Designing a minibinder against CusF

This site on CusF, a copper and silver efflux protein from Roseobacteraceae, poses a mixed chemical problem. Methionines and leucines lie beside exposed backbone and charged side chains, so a binder must cover greasy surface while compensating polar groups for the water they lose.

The target sequence was: MKHFVFAAALALAAAPALADGHFADGTITKIDPQWNKLTIDHGPLANLDMPAMRMVFEVSESVAIDDLAEGDRISFAADRVNGKLTVVEMAR

The 94-residue starting binder was: SEKIEKAKELIKAIADFLEFAKENEDEKEVKKEIEKLAEKIKKFAEELGDPFLYSLYFFLKTSKNLELKKDVLYNTREGLEREVEEEEKKEENQ

Modelled complex:
């Protein structure tokens, strides 16, 4: 526990390129490529007024999911696309 | 299996709500139906021991964002439908 503060500070400094106000951290729990869906345990999504939860998202055509695995930690942006909650941007 | 049948029951409940909400513009009636659905989801969470169904229940009880509740429920239903389809395929191939 002594090194929590150091690791947290480094993680914040290492992610400035993803701080556009629409990104959340999450862990992939299921990948459904046949239906172009991801299930993600994620932190809050303030742009959607959504709390931390496990959620099934549609995936935008612009987001590649071929190299993802269950358990992967990601940073992602979500929005409504055609009325569906959709991952529109992803970073590892 | 019993898990598949419970999942189908939940899918039906969500689908019925979404159809009701699509046909009804009265926000008071839609909110009342969400409360009924939330209590059913809580029962499923307890029966299945599923912490994310507890999370869904809590979200539905506490969020004031009606359109978000509908969108979350729509995506949840689709996810459950795909899970049931996959599980039925596994049982059919056994």
């Amino acid at each position: 526990m002594k090194h929590f503060v150091f690791a947290a500070a480094l993680a914040l400094a290492a992610a400035p390129a993803l701080a556009d106000g629409h990104f959340a951290d999450g862990t992939i729990t299921k990948i459904d490529p046949q239906w172009n869906k991801l299930t993600i345990d994620h932190g809050p999504l303030a742009n959607l007024d959504m709390p931390a939860m496990r959620m099934v998202f549609e995936v935008s055509e612009s987001v590649a999911i071929d190299d993802l695995a269950e358990g992967d930690r990601i940073s992602f942006a979500a929005d409504r696309v055609n009325g569906k909650l959709t991952v529109v941007e992803m970073a590892r | 299996s019993e898990k598949i049948e419970k999942a189908k029951e939940l899918i039906k409940a969500i689908a019925d709500f979404l159809e009701f909400a699509k046909e009804n513009e009265d926000e008071k009636e839609v909110k009342k139906e969400i409360e009924k659905l939330a209590e059913k989801i809580k029962k499923f969470a307890e029966e299945l021991g599923d912490p994310f169904l507890y999370s869904l229940y809590f979200f539905l009880k506490t969020s004031k964002n009606l359109e978000l509740k509908k969108d979350v429920l729509y995506n949840t239903r689709e996810g459950l439908e795909r899970e049931v389809e996959e599980e039925e395929k596994k049982e059919e191939n056994q």

Every verdict on binding came from a computed assessment of a predicted structure, and nothing was measured. Throughout, substituted residues belong to the binder and their contact partners to the target. The starting binder met the target with helices 3 and 4.

Round 1 changed Phe59 to Leu, Arg82 to Trp and Lys89 to Glu. Phe59, in helix 3, had rested on target Pro51, while in helix 4 Arg82 lay against Trp35 and Lys89 grazed Gln34. The variant ranked worse than the start. Leu59 kept Pro51 and Trp82 lay along target Lys30, Ile31 and Asp32. Binder Glu86 gained a salt bridge to Lys30 and Glu78 lost one to Lys84, leaving no clear cause.

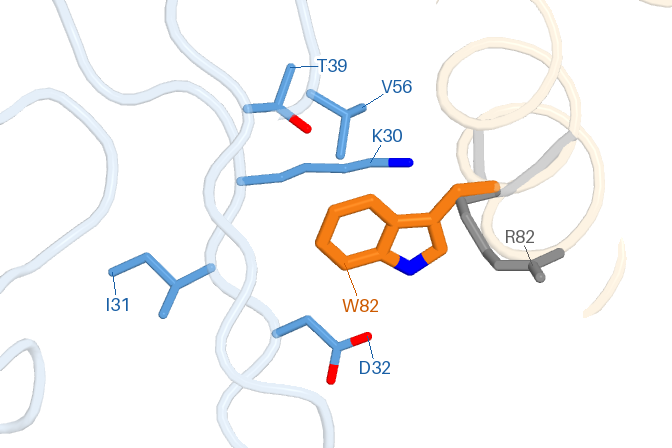
Arg82 to Trp near target Lys30 and Asp32, with the old binder laid onto the new pose (old side chain gray, new orange, target blue). Only one of the repeated predictions is pictured each time, with dashes for its possible hydrogen bonds; some don't hold up in repeat predictions, and the text doesn't count them.

Round 2 changed Glu67 to Gly, Asn75 to Ser and Thr76 to Gln in helix 4. Asn75 had touched target Met55 and hydrogen-bonded to the Val56 and Leu85 backbones, while Glu67 brushed Arg80 and Thr76 brushed Met55. This design scored above the start and became the running best. Ser75 kept the Val56 bond, Gln76 bonded to the Arg54 backbone, and binder Ser55 to that of Ala52. Binder Phe59 also reached Met50, and Leu68 reached Leu48. The added backbone bonding and nonpolar contact probably helped, though no substitution could be credited alone.

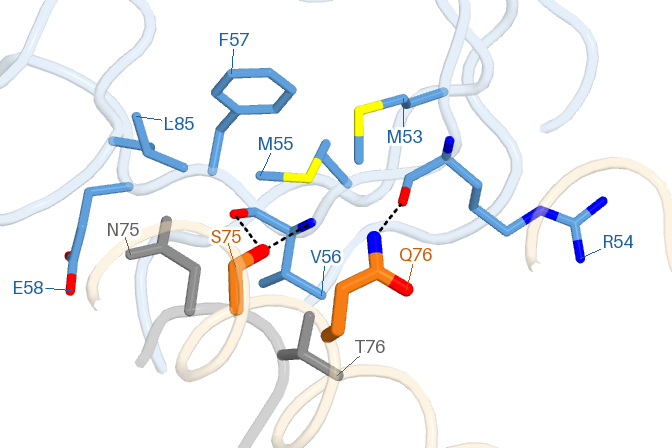
Asn75 to Ser and Thr76 to Gln beside target Arg54, Met55 and Val56.

Round 3 changed Phe58 to Gly, Gly67 to Glu and Leu68 to Glu. The first two had only skimmed target Pro51 and Arg80, respectively, but Leu68 sat against Leu48, Met50 and Arg80. The variant was predicted to bind far worse and could not be placed reliably. A carboxylate is costly to bury among nonpolar groups, and glycine may have loosened helix 3.

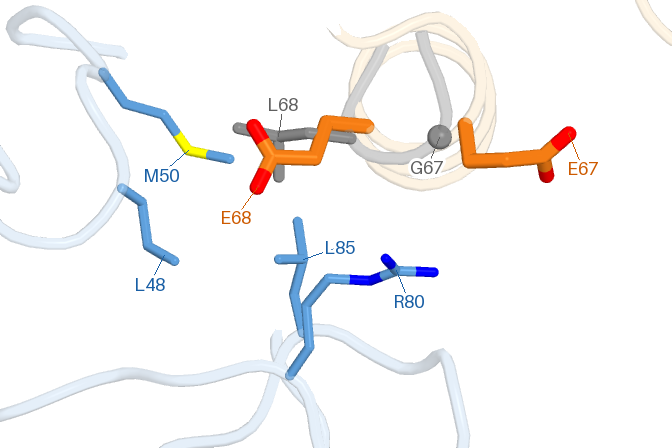
Leu68 to Glu and Gly67 to Glu near target Leu48, Met50 and Arg80.

Round 4 changed Glu78 to Ser, Arg82 to Glu and Glu86 to Asp, whose original side chains formed salt bridges from helix 4 to target Lys37, Asp32 and Lys30, respectively. It scored below the running best. Asp86 kept its bridge, but Ser78 had no lasting partner and Glu82 faced the negative Asp32. Two lost ion pairs and a new repulsion were the likely cost.

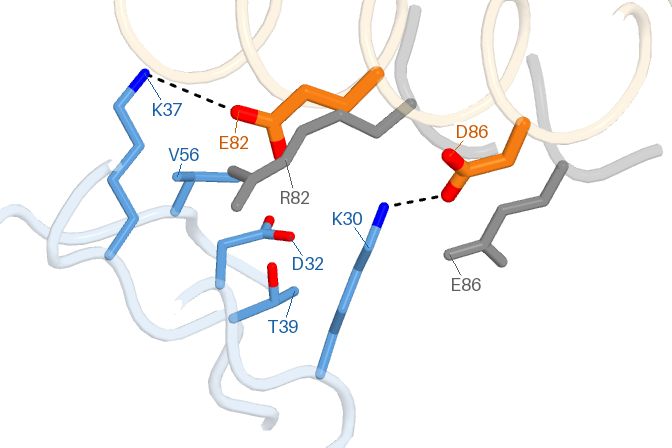
Arg82 to Glu and Glu86 to Asp near target Lys30 and Asp32.

Round 5 changed Phe59 to His, Leu68 to Val and Asp71 to Tyr. Phe59 had covered target Met50, Pro51 and Met53, Leu68 met Leu48, Met50 and Arg80, and Asp71 paired with Arg80. The design ranked far worse. Its binding geometry was uncertain, but reduced hydrophobic cover and removal of the charge facing Arg80 were plausible causes.

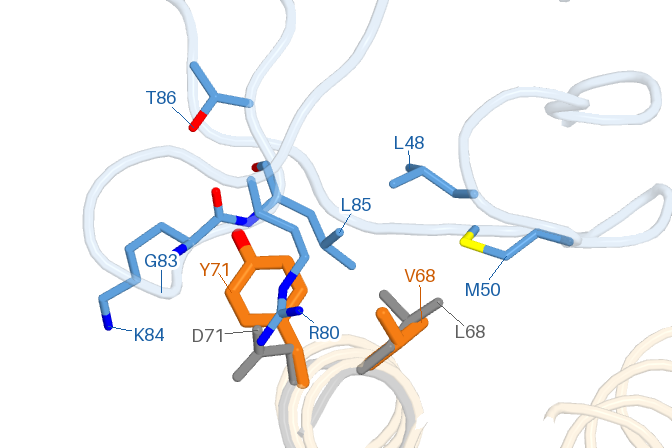
Asp71 to Tyr and Leu68 to Val near target Leu48 and Arg80, with the variant laid onto the earlier pose.

Round 6 changed Phe52 to Lys, Val72 to Ile and Glu83 to Gln. Phe52, in helix 3, had lain against target Asp41, Met53 and Arg54, Val72 touched Met50 and Met55, and Glu83 paired with Arg54. The set was predicted to destabilize the complex greatly, and no dependable arrangement emerged. Adding a positive charge near Arg54 while removing its acidic partner may have been responsible.

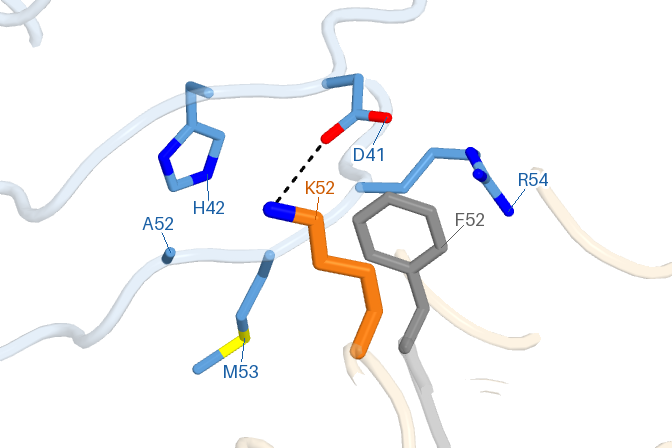
Phe52 to Lys near target Asp41, Met53 and Arg54.

Round 7 changed Phe52 to Glu, Gly67 to Lys and Val72 to Ala. These had faced target Asp41 and Arg54, the fringe of Arg80, and Met50 and Met55, respectively. The result scored far below the running best. Lys67 leaned on Arg80, Glu52 sat near the like-charged Asp41, and Ala72 hardly reached the methionines, suggesting both repulsion and underfilling.

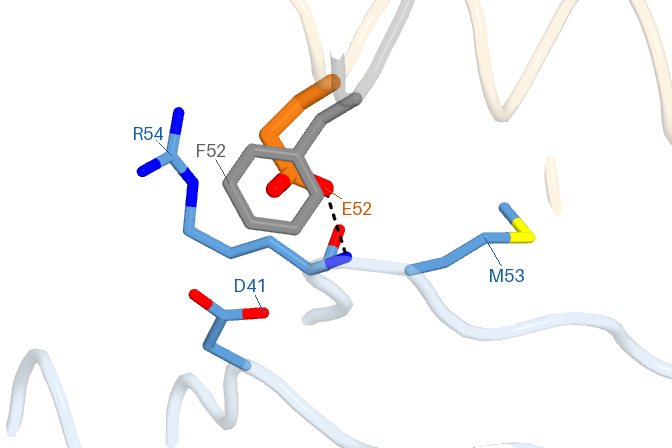
Phe52 to Glu near target Asp41 and Arg54.

Round 8 changed Phe52 to Met, Leu56 to Ala and Leu68 to Met. Leu56 had grazed target Met53, which Phe52 also touched, and Leu68 lay on Leu48, Met50 and Arg80. The variant ranked worse. Met52 exchanged Asp41 for Ala52, Met68 added Leu85, and binder Asp50 gained a bridge to Arg54, so the contacts did not explain the decline.

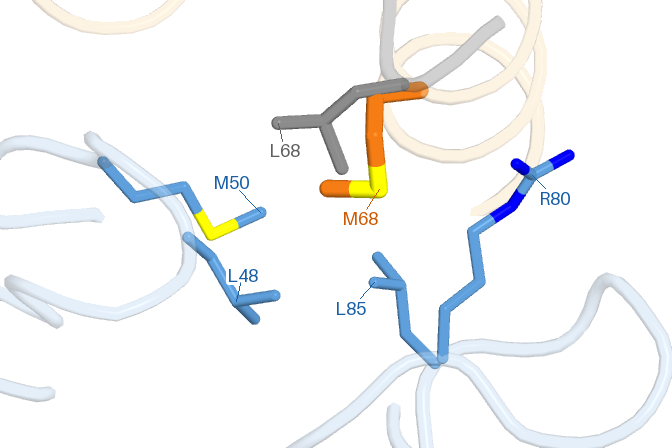
Leu68 to Met among target Leu48, Met50, Arg80 and Leu85.

Round 9 changed Tyr74 to Asp, Gln76 to Met and Arg82 to Lys. Tyr74 had brushed target Lys84, Gln76 bonded to the Arg54 backbone, and Arg82 paired with Asp32. The design was predicted to bind much worse. Asp74 gained a bridge to Lys84, but the backbone bond and Asp32 pairing vanished, and binder Ser75 left Met55. Those losses apparently outweighed the gain.

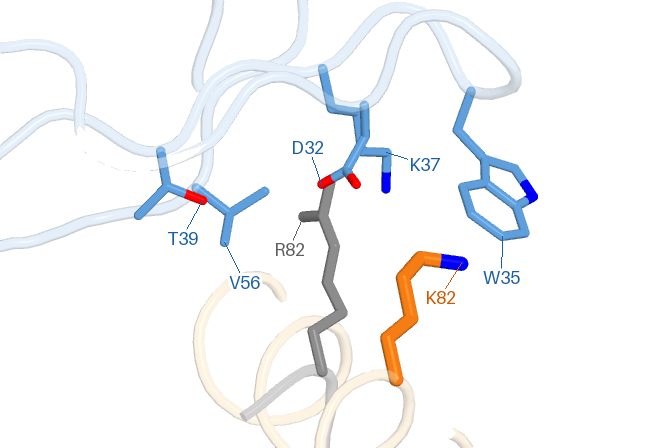
Arg82 to Lys near target Asp32 and Lys37.

Round 10 changed Leu56 to Asn, Glu78 to Arg and Glu83 to Tyr. Leu56 had skimmed target Met53, and the glutamates paired with Lys37 and Arg54. It ranked far worse, with no trustworthy placement. Removing two acids and presenting arginine to a lysine probably spoiled the charge match.

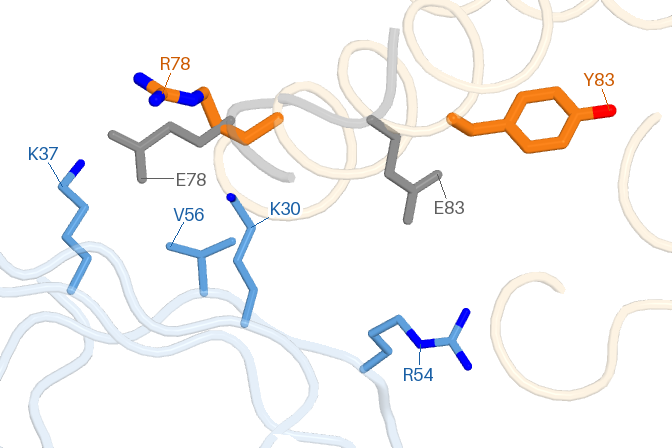
Glu78 to Arg and Glu83 to Tyr near target Lys37 and Arg54.

Round 11 changed Phe52 to Val, Asn65 to Gln and Arg82 to Glu. Phe52 had spanned target Asp41, Met53 and Arg54, the loop residue Asn65 grazed Arg80, and Arg82 bridged to Asp32. This combination scored far below the running best. Val52 retained only Arg54, and Glu82 paired with Lys30 but remained near Asp32. As in round 4, repulsion may have contributed.

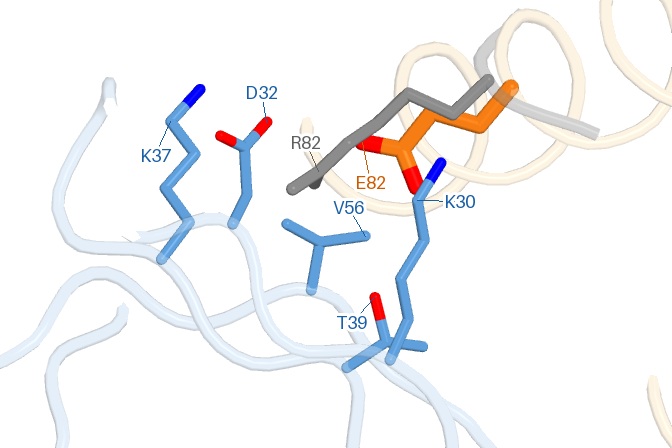
Arg82 to Glu near target Lys30 and Asp32.

Round 12 changed Phe58 to Trp, Phe59 to Tyr and Glu78 to Val. Phe58 had brushed target Pro51, Phe59 covered Met50, Pro51 and Met53, and Glu78 paired with Lys37. The substitutions were predicted to destabilize the complex. Trp58 found no steady partner, Tyr59 traded Met53 for Asp49, and Val78 touched Val56, perhaps a poor exchange for a salt bridge.

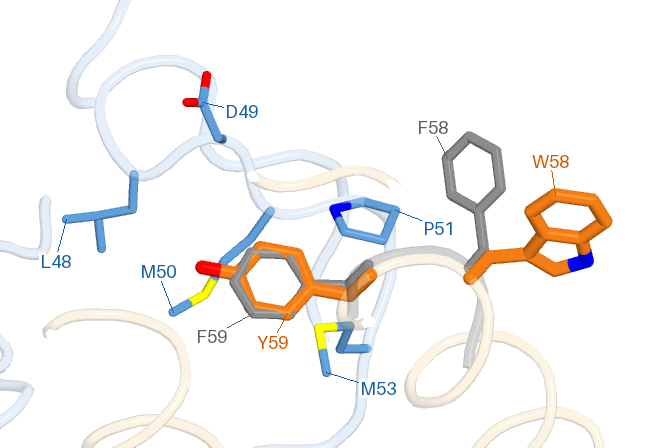
Phe59 to Tyr and Phe58 to Trp near target Asp49, Met50 and Pro51.

Round 13 changed Ser55 to Asp, Glu83 to Asp and Glu86 to Ala. Ser55 had bonded to the backbone of target Ala52, and the glutamates paired with Arg54 and Lys30. The variant ranked worse. Asp83 preserved its bridge, so the lost Ala52 bond and Lys30 pairing were the likelier causes.

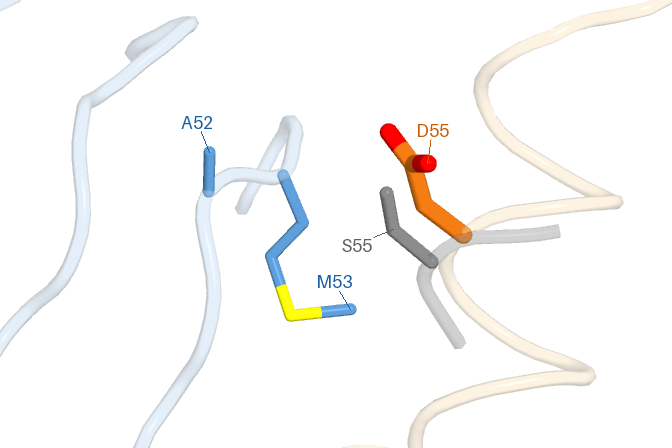
Ser55 to Asp beside target Ala52 and Met53.

Round 14 changed Phe52 to His, Phe59 to Ile and Gln76 to Lys. Both rings had touched target Met53 and its neighbours, while Gln76 bonded to the Arg54 backbone. The design was predicted to bind far worse. Ile59 kept the same partners and His52 lost Asp41. Lys76 lay on Met55 without the backbone bond, a loss that may have mattered, along with binder Leu68 leaving Leu48 and Ser75 leaving Met55.

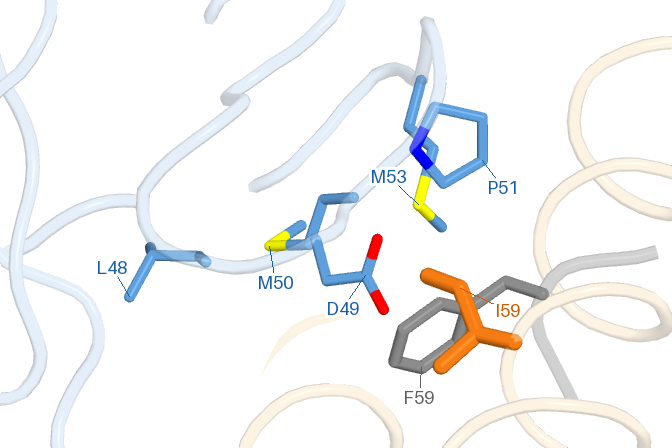
Phe59 to Ile beside target Met50, Pro51 and Met53.

Round 15 changed Glu35 to Lys, Phe52 to Asn and Glu83 to Asp. Glu35, in helix 2, had no regular target contact, Phe52 lay on Asp41, Met53 and Arg54, and Glu83 paired with Arg54. The set was predicted to stabilize the complex and became the running best. Asn52 hydrogen-bonded to the Arg54 backbone, Asp83 kept the bridge, binder Ser55 gained Met53, and Lys35 stayed unengaged. The small amide's backbone bond was a plausible source of the gain, though it was never tested alone.

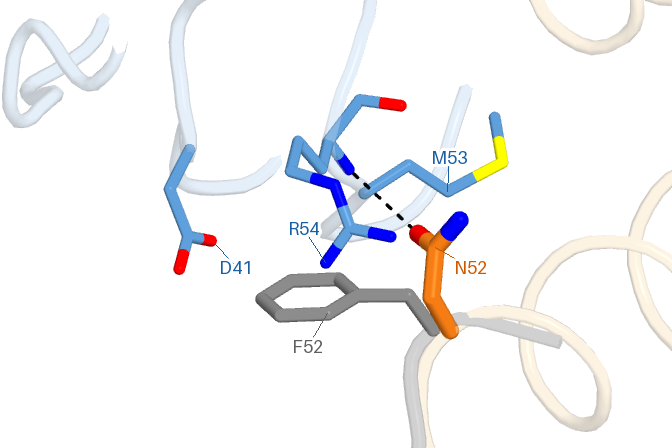
Phe52 to Asn near target Asp41, Met53 and Arg54.

Round 16 changed Phe59 to Pro, Leu68 to Phe and Gln76 to Leu. Phe59 had covered target Met50 and Pro51, Leu68 met Leu48 and Arg80, and Gln76 engaged Met55 and the Arg54 backbone. It scored far below the new running best and gave no reliable model of the complex. Proline probably disturbed helix 3, and leucine's side chain cannot hydrogen-bond.

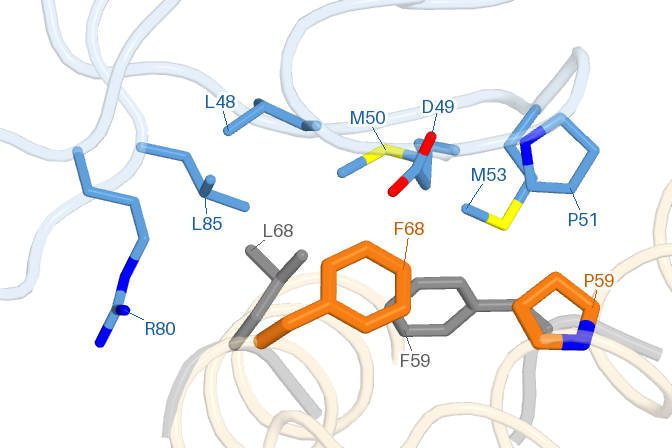
Leu68 to Phe and Phe59 to Pro near target Leu48, Met50 and Pro51, with the variant laid onto the earlier pose.

Round 17 changed Gly67 to Asp, Val72 to Phe and Arg82 to Lys. Gly67 had skimmed target Arg80, Val72 rested on Met55, and Arg82 paired with Asp32. The variant ranked far worse. Lys82 kept the bridge and Phe72 reached Met50, Met53, Met55 and Leu85, but binder Leu56 lost Met53 and Phe59 lost Met50. The bulky ring may have crowded helix 3 away.

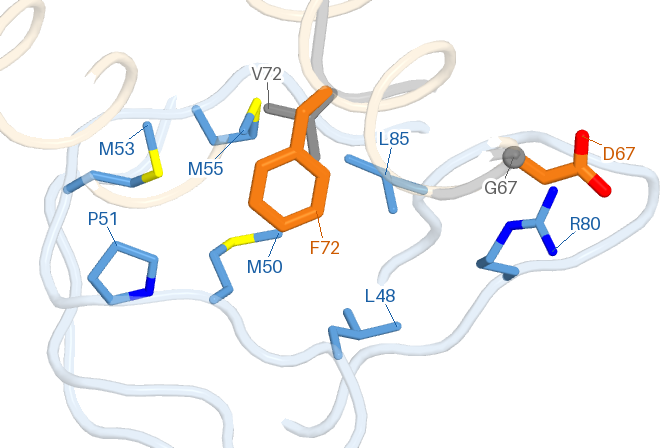
Val72 to Phe and Gly67 to Asp near target Met50, Met55 and Arg80, with the old binder laid onto the new pose.

Round 18 changed Phe59 to Val, Asn65 to Trp and Ser75 to Val. Phe59 had lain over target Met50 and Pro51, Asn65 grazed Arg80, and Ser75 bonded to the Val56 backbone. The design was predicted to bind much worse. Trp65 reached Leu48, but Val59 kept only Pro51 and Val75 touched Met55 and Val56 without the hydrogen bond, losses that probably dominated.

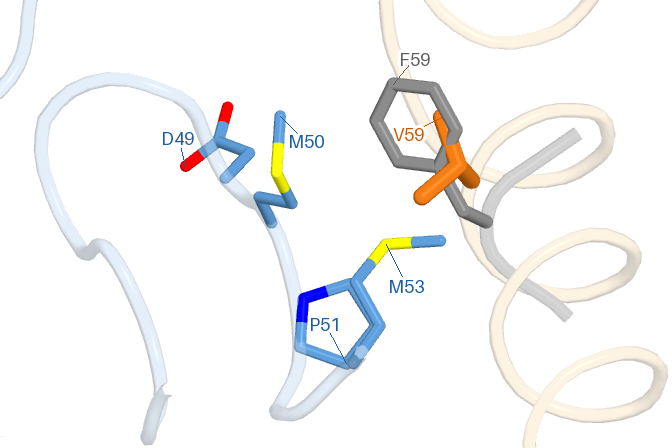
Phe59 to Val near target Met50 and Pro51.

The best design overall came from round 15 and carried Glu67 to Gly, Asn75 to Ser and Thr76 to Gln from round 2, plus Glu35 to Lys, Phe52 to Asn and Glu83 to Asp. It ranked far better than the start, and its interface was predicted with confidence.

Its sequence was: SEKIEKAKELIKAIADFLEFAKENEDEKEVKKEIKKLAEKIKKFAEELGDPNLYSLYFFLKTSKNLGLKKDVLYSQREGLERDVEEEEKKEENQ

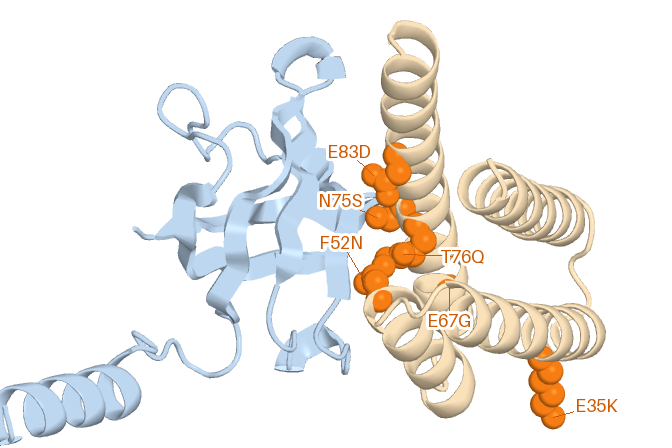
The final complex, with the target pale blue, the binder pale orange and side chains that differ from the start as orange spheres.

Because substitutions came in groups, the preferences of single positions remained inferences. The predictions favored neutral polar side chains that hydrogen-bond to the target backbone: binder Asn52 and Gln76 to Arg54, Ser55 to Ala52, and Ser75 to Val56. Beside these they favored well-fitted hydrophobic groups, with binder Phe59 over Met50 and Pro51, Leu56 on Met53, Leu68 on Leu48 and Val72 on Met55. Around that core they favored complementary charges, with acids at binder positions 71, 78, 83 and 86 facing target Arg80, Lys37, Arg54 and Lys30, and Arg82 facing Asp32. They disfavored designs that put a charge at 52 or 68, placed an acid at 82, replaced Phe59, resized Val72, or gave up backbone hydrogen bonds for extra nonpolar contact.